# Reading a minibinder interface on a PemK/MazF toxin

The starting design was an 82-residue minibinder against a PemK/MazF family toxin from a type II toxin-antitoxin system of Burkholderiales. Structures and outcomes alike were computed, so every statement about binding is a prediction, not a measurement.

Target sequence: MRGDLVTIATQGDLGKPRPALVIQSDLFHEHPTLTVLPVTGTLVSAPLLRVTVHATPENGLQKTSQIMIDKAITVKQEKVGPAFGRLDANGLIEIERALAVFLGIAK

Starting design: SERAARKLARGVRKLLRWLKETDDPEAKEWLAAVIQRIIRRIRRLAKFVKKKTRKRLKRTIKRSVKLAKRDYPAYKDDKDNN

Structure prediction before any mutation:
């Protein structure tokens, strides 16, 4: 579901799982692939390309992390683990705005 | 609730496979944390399913914890504190 935090195994890196945010619309839930933004624990100063997310009981992150706006990846559903958390509504709105700016569709 | 619990139980098997296969210590630590969290959710959902399904889920959880401890010995199950 859009806004879920999941674990993914990237292509060619079976056994190197990492957290990711589901950004794919729920209209495409039956599609064989899923488009996500990677989540990193390595914090850098890149305000338009990294959105900082603090760990909460709801999102299930272990530490303050950043969502990588510029690194969208599409993976096969078999490479996607069960959702371990969700981003709150305000956090998801912030991500959506950052994506719109990055993709050149911001209003 | 029963469909959600079964889906999570199947998903845990995928995470356990990745835990066995990965050599990266950071990925193992992350996977163990996710597995623990998903098992907590299965336990909570198990309260609201039929008795037969709950028994099956309890067996799946027990097996999943055993495999997690085998492949990540530092894994801590919530029931270990009881």
């Amino acid at each position: 579901m859009r806004g879920d935090l999941v674990t993914i195994a990237t292509q060619g890196d079976l056994g190197k799982p990492r957290p990711a945010l589901v950004i794919q619309s729920d209209l495409f839930h039956e599609h064989p692939t899923l488009t996500v933004l990677p989540v990193t624990g390595t914090l850098v100063s890149a305000p338009l390309l990294r959105v900082t997310v603090h760990a909460t009981p709801e999102n299930g992150l272990q530490k303050t992390s950043q969502i990588m706006i510029d690194k969208a990846i599409t993976v096969k559903q078999e490479k996607v683990g069960p959702a371990f958390g969700r981003l709150d509504a305000n956090g998801l709105i912030e991500i959506e705005r950052a994506l719109a700016v990055f993709l050149g569709i911001a209003k | 609730s029963e469909r959600a619990a079964r889906k999570l139980a199947r998903g845990v098997r995928k995470l356990l496979r990745w835990l066995k296969e990965t050599d990266d210590p950071e990925a193992k630590e992350w996977l163990a944390a996710v597995i623990q969290r998903i098992i907590r959710r299965i336990r909570r959902l198990a309260k609201f399913v039929k008795k037969k399904t709950r028994k099956r889920l309890k067996r799946t959880i027990k097996r999943s914890v055993k495999l997690a401890k085998r492949d990540y010995p530092a894994y801590k199950d919530d029931k270990d504190n009881n």

The binder met the toxin with two helices and the loop between them. From helix 1, K14 hydrogen-bonded to the target backbone, L15 rested on target P82, and W18 lay among target residues 7–9, 17 and 79–81. Loop residue T22 met target G15. From helix 2, W30, V34 and I38 gathered around target F84, L31 and A33 touched target P17 and Q62 respectively, and R37 and R41 hydrogen-bonded to the target backbone.

Each trial was compared with the template, meaning the best design so far. All substitutions were in the binder.

## Trial 1: W30R + V34I

In helix 2, W30 lay against target P19, Q62 and F84, while V34 touched F84. With arginine and isoleucine in their places, the modelled interface improved, and this variant became the template.

R30 stayed against P19 and made backbone hydrogen bonds with target P17 and Q62. I34 kept the F84 contact, and binder E26 gained a salt bridge to target K63. The added polar bonds may have helped, as may a larger aliphatic group beside the aromatic ring, but the two substitutions were not separated.

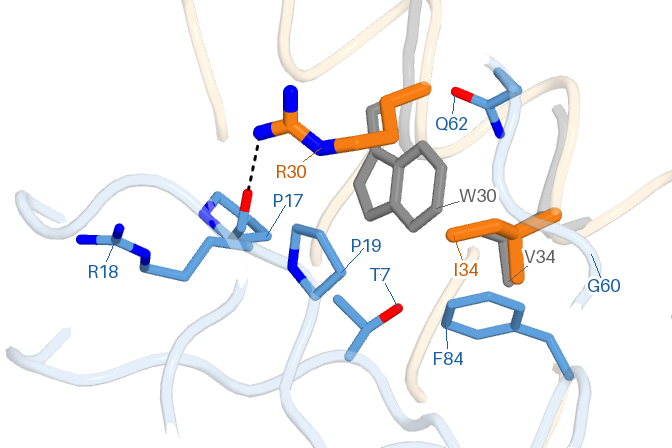
W30R + V34I near target P17, P19, Q62 and F84, with old side chains in gray, new ones in orange and target residues in blue. Only one of the repeated predictions is pictured each time, with dashes for its possible hydrogen bonds; some don't hold up in repeat predictions, and the text doesn't count them.

## Trial 2: W18I + E21H

W18 in helix 1 spanned target T7, I8, A9, P17, K79, V80 and G81, whereas E21 had no consistent partner. The double substitution scored far below the template.

The variant could not be placed reliably on the target. Isoleucine cannot cover the area of an indole ring, which made the loss of W18 the likelier cause, although E21H may have contributed.

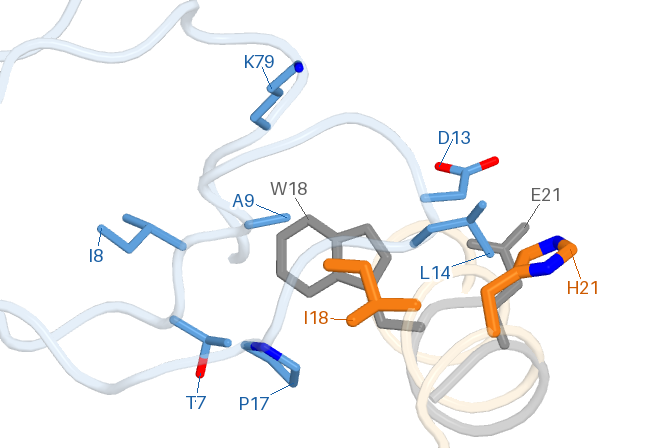
W18I + E21H with target T7, I8, A9, P17 and K79.

## Trial 3: R37K + R41W

Both arginines sat in helix 2. R37 hydrogen-bonded to the backbone of target P57, E58 and F84 and leaned on G60 and F84, while R41 bonded to the backbone of A83 and F84. Replacing both made the modelled interaction much weaker.

No dependable binding arrangement emerged. Arginine's guanidinium group can donate to several backbone carbonyls at once, a geometry that neither lysine nor tryptophan reproduces. Either loss could have been responsible.

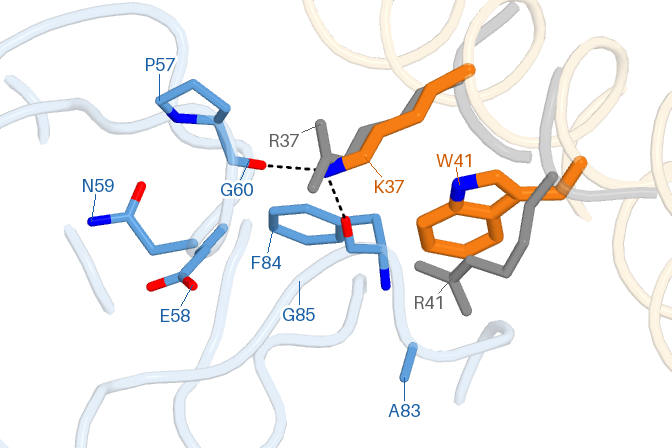
R37K + R41W beside target P57, E58, G60, A83 and F84.

## Trial 4: D24Y + R37K

Loop residue D24 formed a salt bridge with target K16, and R37 linked the backbone of target P57, E58 and F84. The modelled interface deteriorated sharply when they became tyrosine and lysine.

The position of the binder was again uncertain. R37K was common to this trial and the previous one, suggesting that positive charge alone was not enough there, but it was accompanied both times by another substitution.

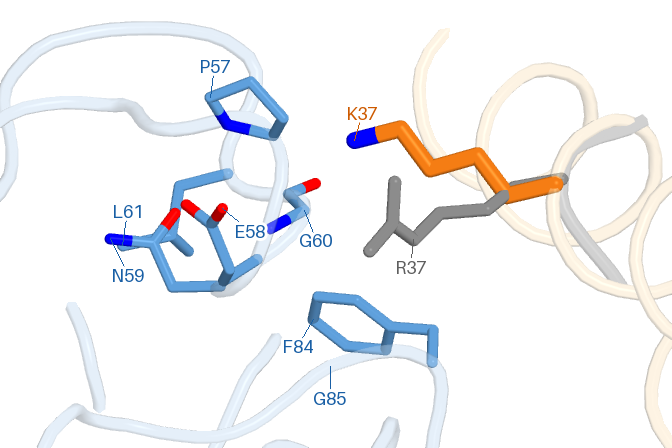
R37K near target P57, E58, G60 and F84, with the variant laid onto the template's pose.

## Trial 5: L15N

L15 in helix 1 rested against the ring of target P82. Asparagine at this position scored far below the template.

The prediction did not settle on a trustworthy complex. Because this substitution stood alone, it showed that position 15 mattered. A polar amide probably made a poor replacement for leucine against the nonpolar face of a proline.

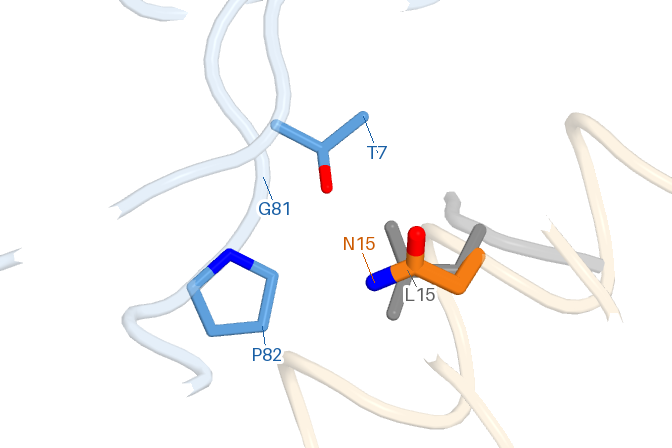
L15N next to target T7, G81 and P82.

## Trial 6: D24Q + A33S

D24 paired with the charge of target K16, and A33 in helix 2 touched target Q62. Together the substitutions left the modelled interaction much weaker.

Q24 still lay against K16 but formed no salt bridge, and S33 only grazed Q62. Serine also favors helices less than alanine does. These modest differences did not clearly explain so large a drop or show which substitution caused it.

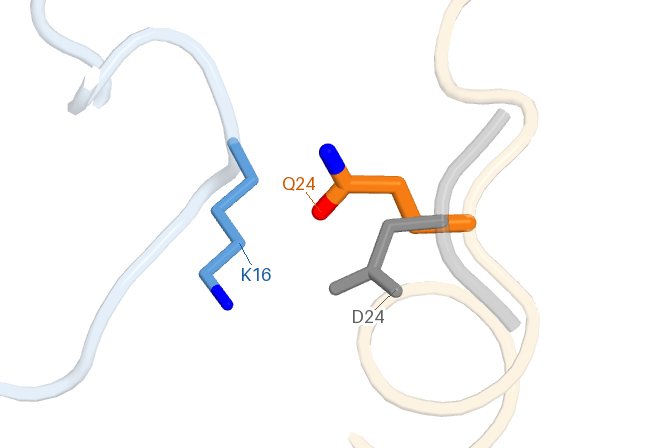
D24Q beside target K16.

## Trial 7: R30Y + L31I

R30 touched target P19 and made backbone hydrogen bonds with P17 and Q62, and its neighbor L31 lay against P17. This variant scored below the template.

Y30 hydrogen-bonded to target T7 and contacted T7, P17, R18 and P19, while I31 stayed on P17. Elsewhere, binder E26 lost its salt bridge to target K63 and binder A33 left Q62. Those losses may have offset the tyrosine's new contacts, or isoleucine may have fitted less well.

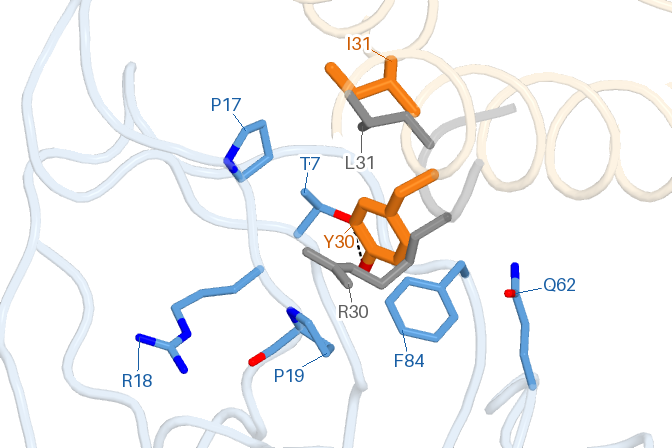
R30Y + L31I among target T7, P17, R18, P19 and Q62.

## Trial 8: A33G

The methyl group of A33 touched target Q62. Removing it left the modelled interaction essentially unchanged, and the template kept alanine.

G33 made only a faint contact with Q62. The methyl group therefore seemed to contribute little, a reminder that a visible contact need not be an important one.

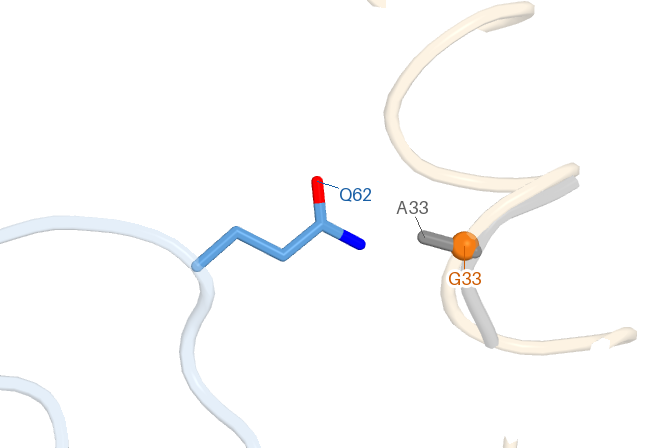
A33G opposite target Q62.

## Trial 9: G11D

G11 in helix 1 only brushed target P82. With aspartate there, the modelled interface deteriorated severely.

D11 made fuller contact with P82, but binder K14, L31 and A33 lost their packing against target V80, P17 and Q62, respectively. A charged side chain beside the proline, where glycine had left room, may have shifted the binder and loosened both helices.

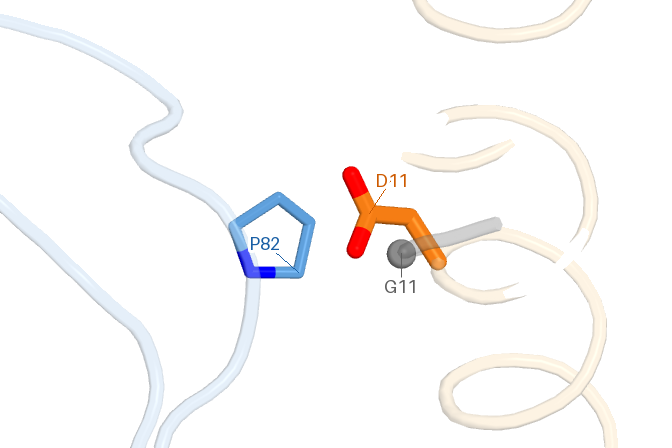
G11D beside target P82.

## Trial 10: L31I

L31 in helix 2 lay against target P17. Exchanging it for its isomer weakened the modelled interaction.

I31 still touched P17, so the contacts offered no explanation. Isoleucine branches closer to the backbone and may have suited the helix or the proline surface less well. This substitution might also have accounted for the decline in trial 7, leaving the effect of Y30 unresolved.

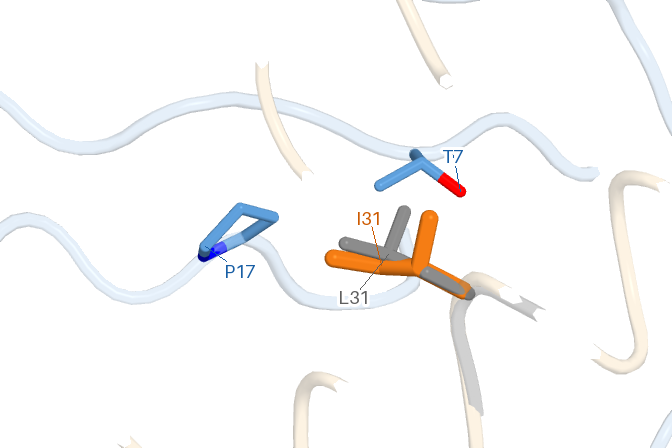
L31I near target T7 and P17.

## Trial 11: V12F + A33G

V12 in helix 1 had marginal contact with target P82, and A33 touched target Q62. The pair of substitutions scored below the template.

F12 came no further into contact with P82, and G33 only skimmed Q62. Since A33G alone had been neutral, V12F was the likelier cause. The ring added bulk without a new partner and may have disturbed the binder's own packing.

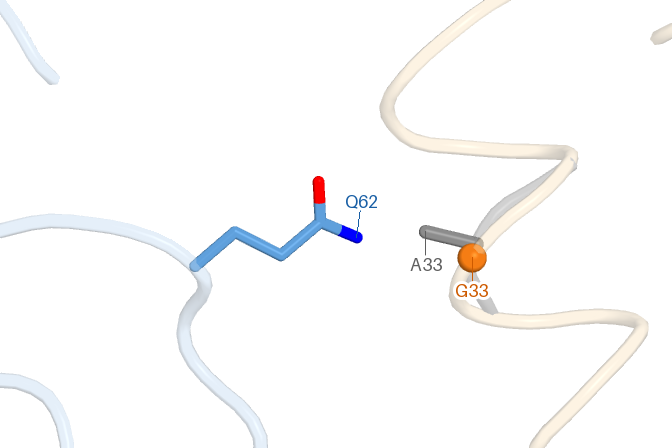
A33G with target Q62.

## Trial 12: L15R + I34N

L15 and I34 supplied nonpolar contacts to target P82 and F84, one from each helix. The modelled interaction became far weaker with arginine and asparagine in their places.

No reliable placement was found. Both substitutions brought polar groups to a hydrophobic patch, probably at a cost in desolvation. The result agreed with L15N but did not establish a separate effect at position 34.

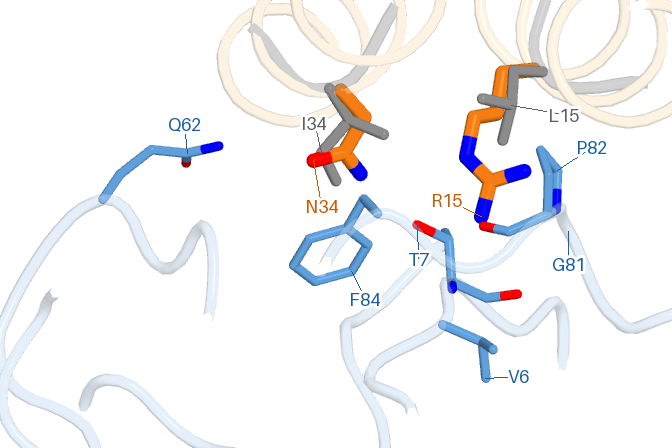
L15R + I34N near target T7, P82 and F84, with the variant superimposed on the template's pose.

## Trial 13: R30H

R30 lay against target P19 and made backbone hydrogen bonds with P17 and Q62. Histidine made the modelled interaction stronger, and the variant became the template, retaining I34.

H30 hydrogen-bonded to target T7 and contacted T7, R18, P19 and F84. Binder E26 gained a salt bridge to target K16, while binder K14 lost its packing against V80. The compact ring seemed to combine the T7 bond seen with tyrosine and the F84 contact seen with tryptophan.

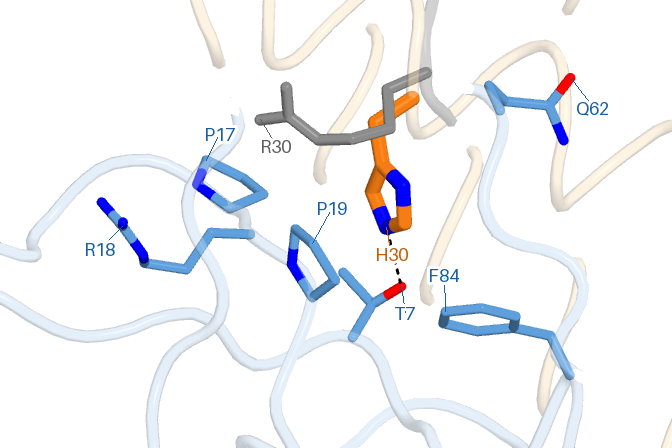
R30H among target T7, R18, P19 and F84.

## Trial 14: K14M + A27L

K14 in helix 1 hydrogen-bonded to the backbone of target E78 and V80, and A27 in helix 2 touched target P17. These substitutions scored far below the template.

M14 lay against V80 without the hydrogen bonds, and L27 touched target K16 and P17. Binder W18 lost contact with target K79 and V80, and binder E26 lost its salt bridge to K16. Removing the lysine's amino group, adding bulk at position 27, or both may have unseated the binder.

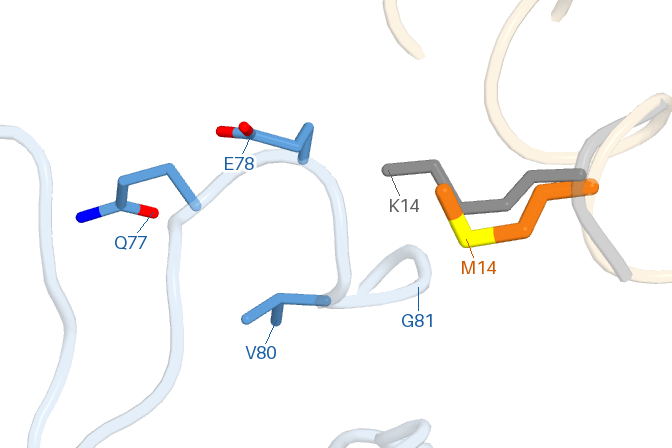
K14M beside target Q77, E78, V80 and G81.

## Trial 15: D24E

D24 touched target K16 and formed a salt bridge with it. Lengthening the side chain to glutamate made no appreciable difference to the modelled interface, so aspartate stayed.

E24 kept the contact but not the salt bridge. That bond thus appeared dispensable in this template, which cautioned against attributing trial 6 to its loss alone.

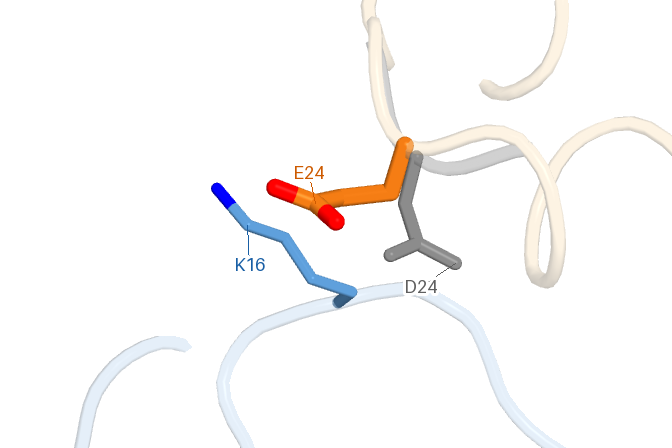
D24E next to target K16.

## Trial 16: K14Y + R37W

K14 bonded to the backbone of target E78 and V80. R37 bonded to that of P57 and F84 and leaned on G60 and F84. With aromatic residues at both positions, the modelled interface deteriorated greatly.

The binder had no well-defined position. Rigid rings probably could not reach the carbonyls as the flexible, charged side chains had, though the share of each substitution was unknown.

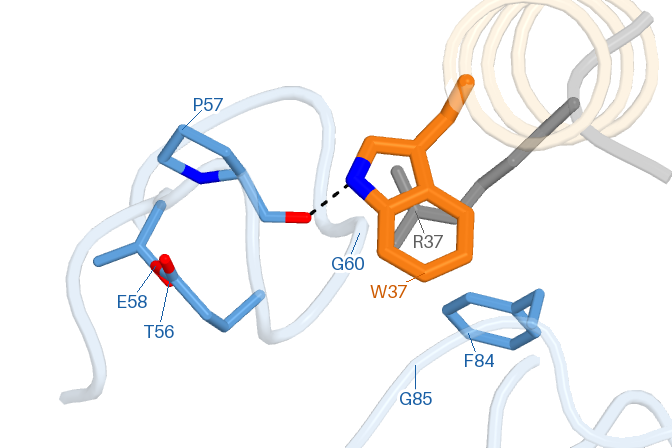
R37W near target P57, E58, G60 and F84.

## Trial 17: K14I + D24Y

K14 again began with its hydrogen bonds to target E78 and V80, and D24 with its salt bridge to target K16. The resulting modelled interaction was much weaker.

I14 scarcely reached V80, while Y24 lay against K16 without a charge pair. Every variant lacking K14 had scored far lower, pointing to its backbone bonds, but each had carried a second substitution.

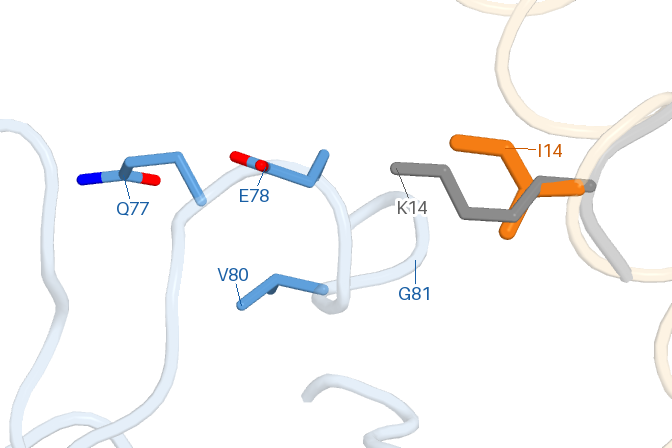
K14I with target E78, V80 and G81.

## Trial 18: L15F + A33R

L15 sat against target T7 and P82, and A33 against target Q62. This variant scored far below the template.

Its placement on the target was unreliable. Phenylalanine preserved the nonpolar character of position 15 but may have been too bulky there. Arginine could equally have crowded Q62.

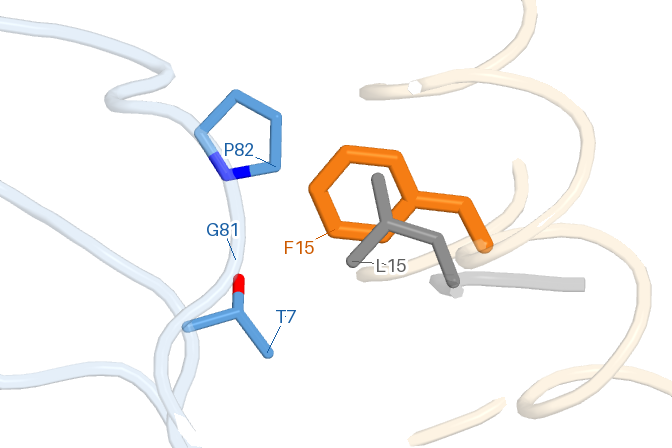
L15F beside target T7, G81 and P82.

## What this target wants from a binder

The best design came from trial 13. It scored above the starting design, from which it differed by W30H + V34I, and its interface was predicted with confidence.

Final design: SERAARKLARGVRKLLRWLKETDDPEAKEHLAAIIQRIIRRIRRLAKFVKKKTRKRLKRTIKRSVKLAKRDYPAYKDDKDNN

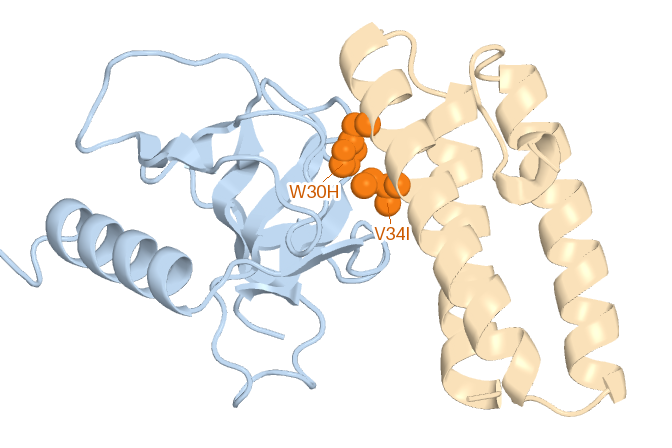
The final complex, with the target in pale blue, the binder in pale orange and the side chains that differ from the start as orange spheres.

The predictions favored a closely fitted nonpolar center: binder L15 against target T7 and P82, the broad W18 ring between target residues 7–9 and 79–81, L31 on P17, and I34 and I38 beside F84. At position 30 they favored histidine, a small ring able to both pack and hydrogen-bond to target T7. Single substitutions supported L15, H30 and L31. The case for W18 and I34 came from paired substitutions, and I38 was never varied.

Around that center, the predictions favored long, positively charged donors facing the target backbone: K14 toward E78 and V80, R37 toward P57 and F84, and R41 toward A83. This evidence also came from paired substitutions. Binder E26 complemented target K16 and K63 but was not tested, while position 24 tolerated glutamate and position 33 tolerated glycine.

The predictions argued against aspartate at position 11, a polar residue at 15 and isoleucine at 31. Less directly, they discouraged added bulk at 12 or 15, shrinking W18, and replacing the backbone-binding lysine and arginines.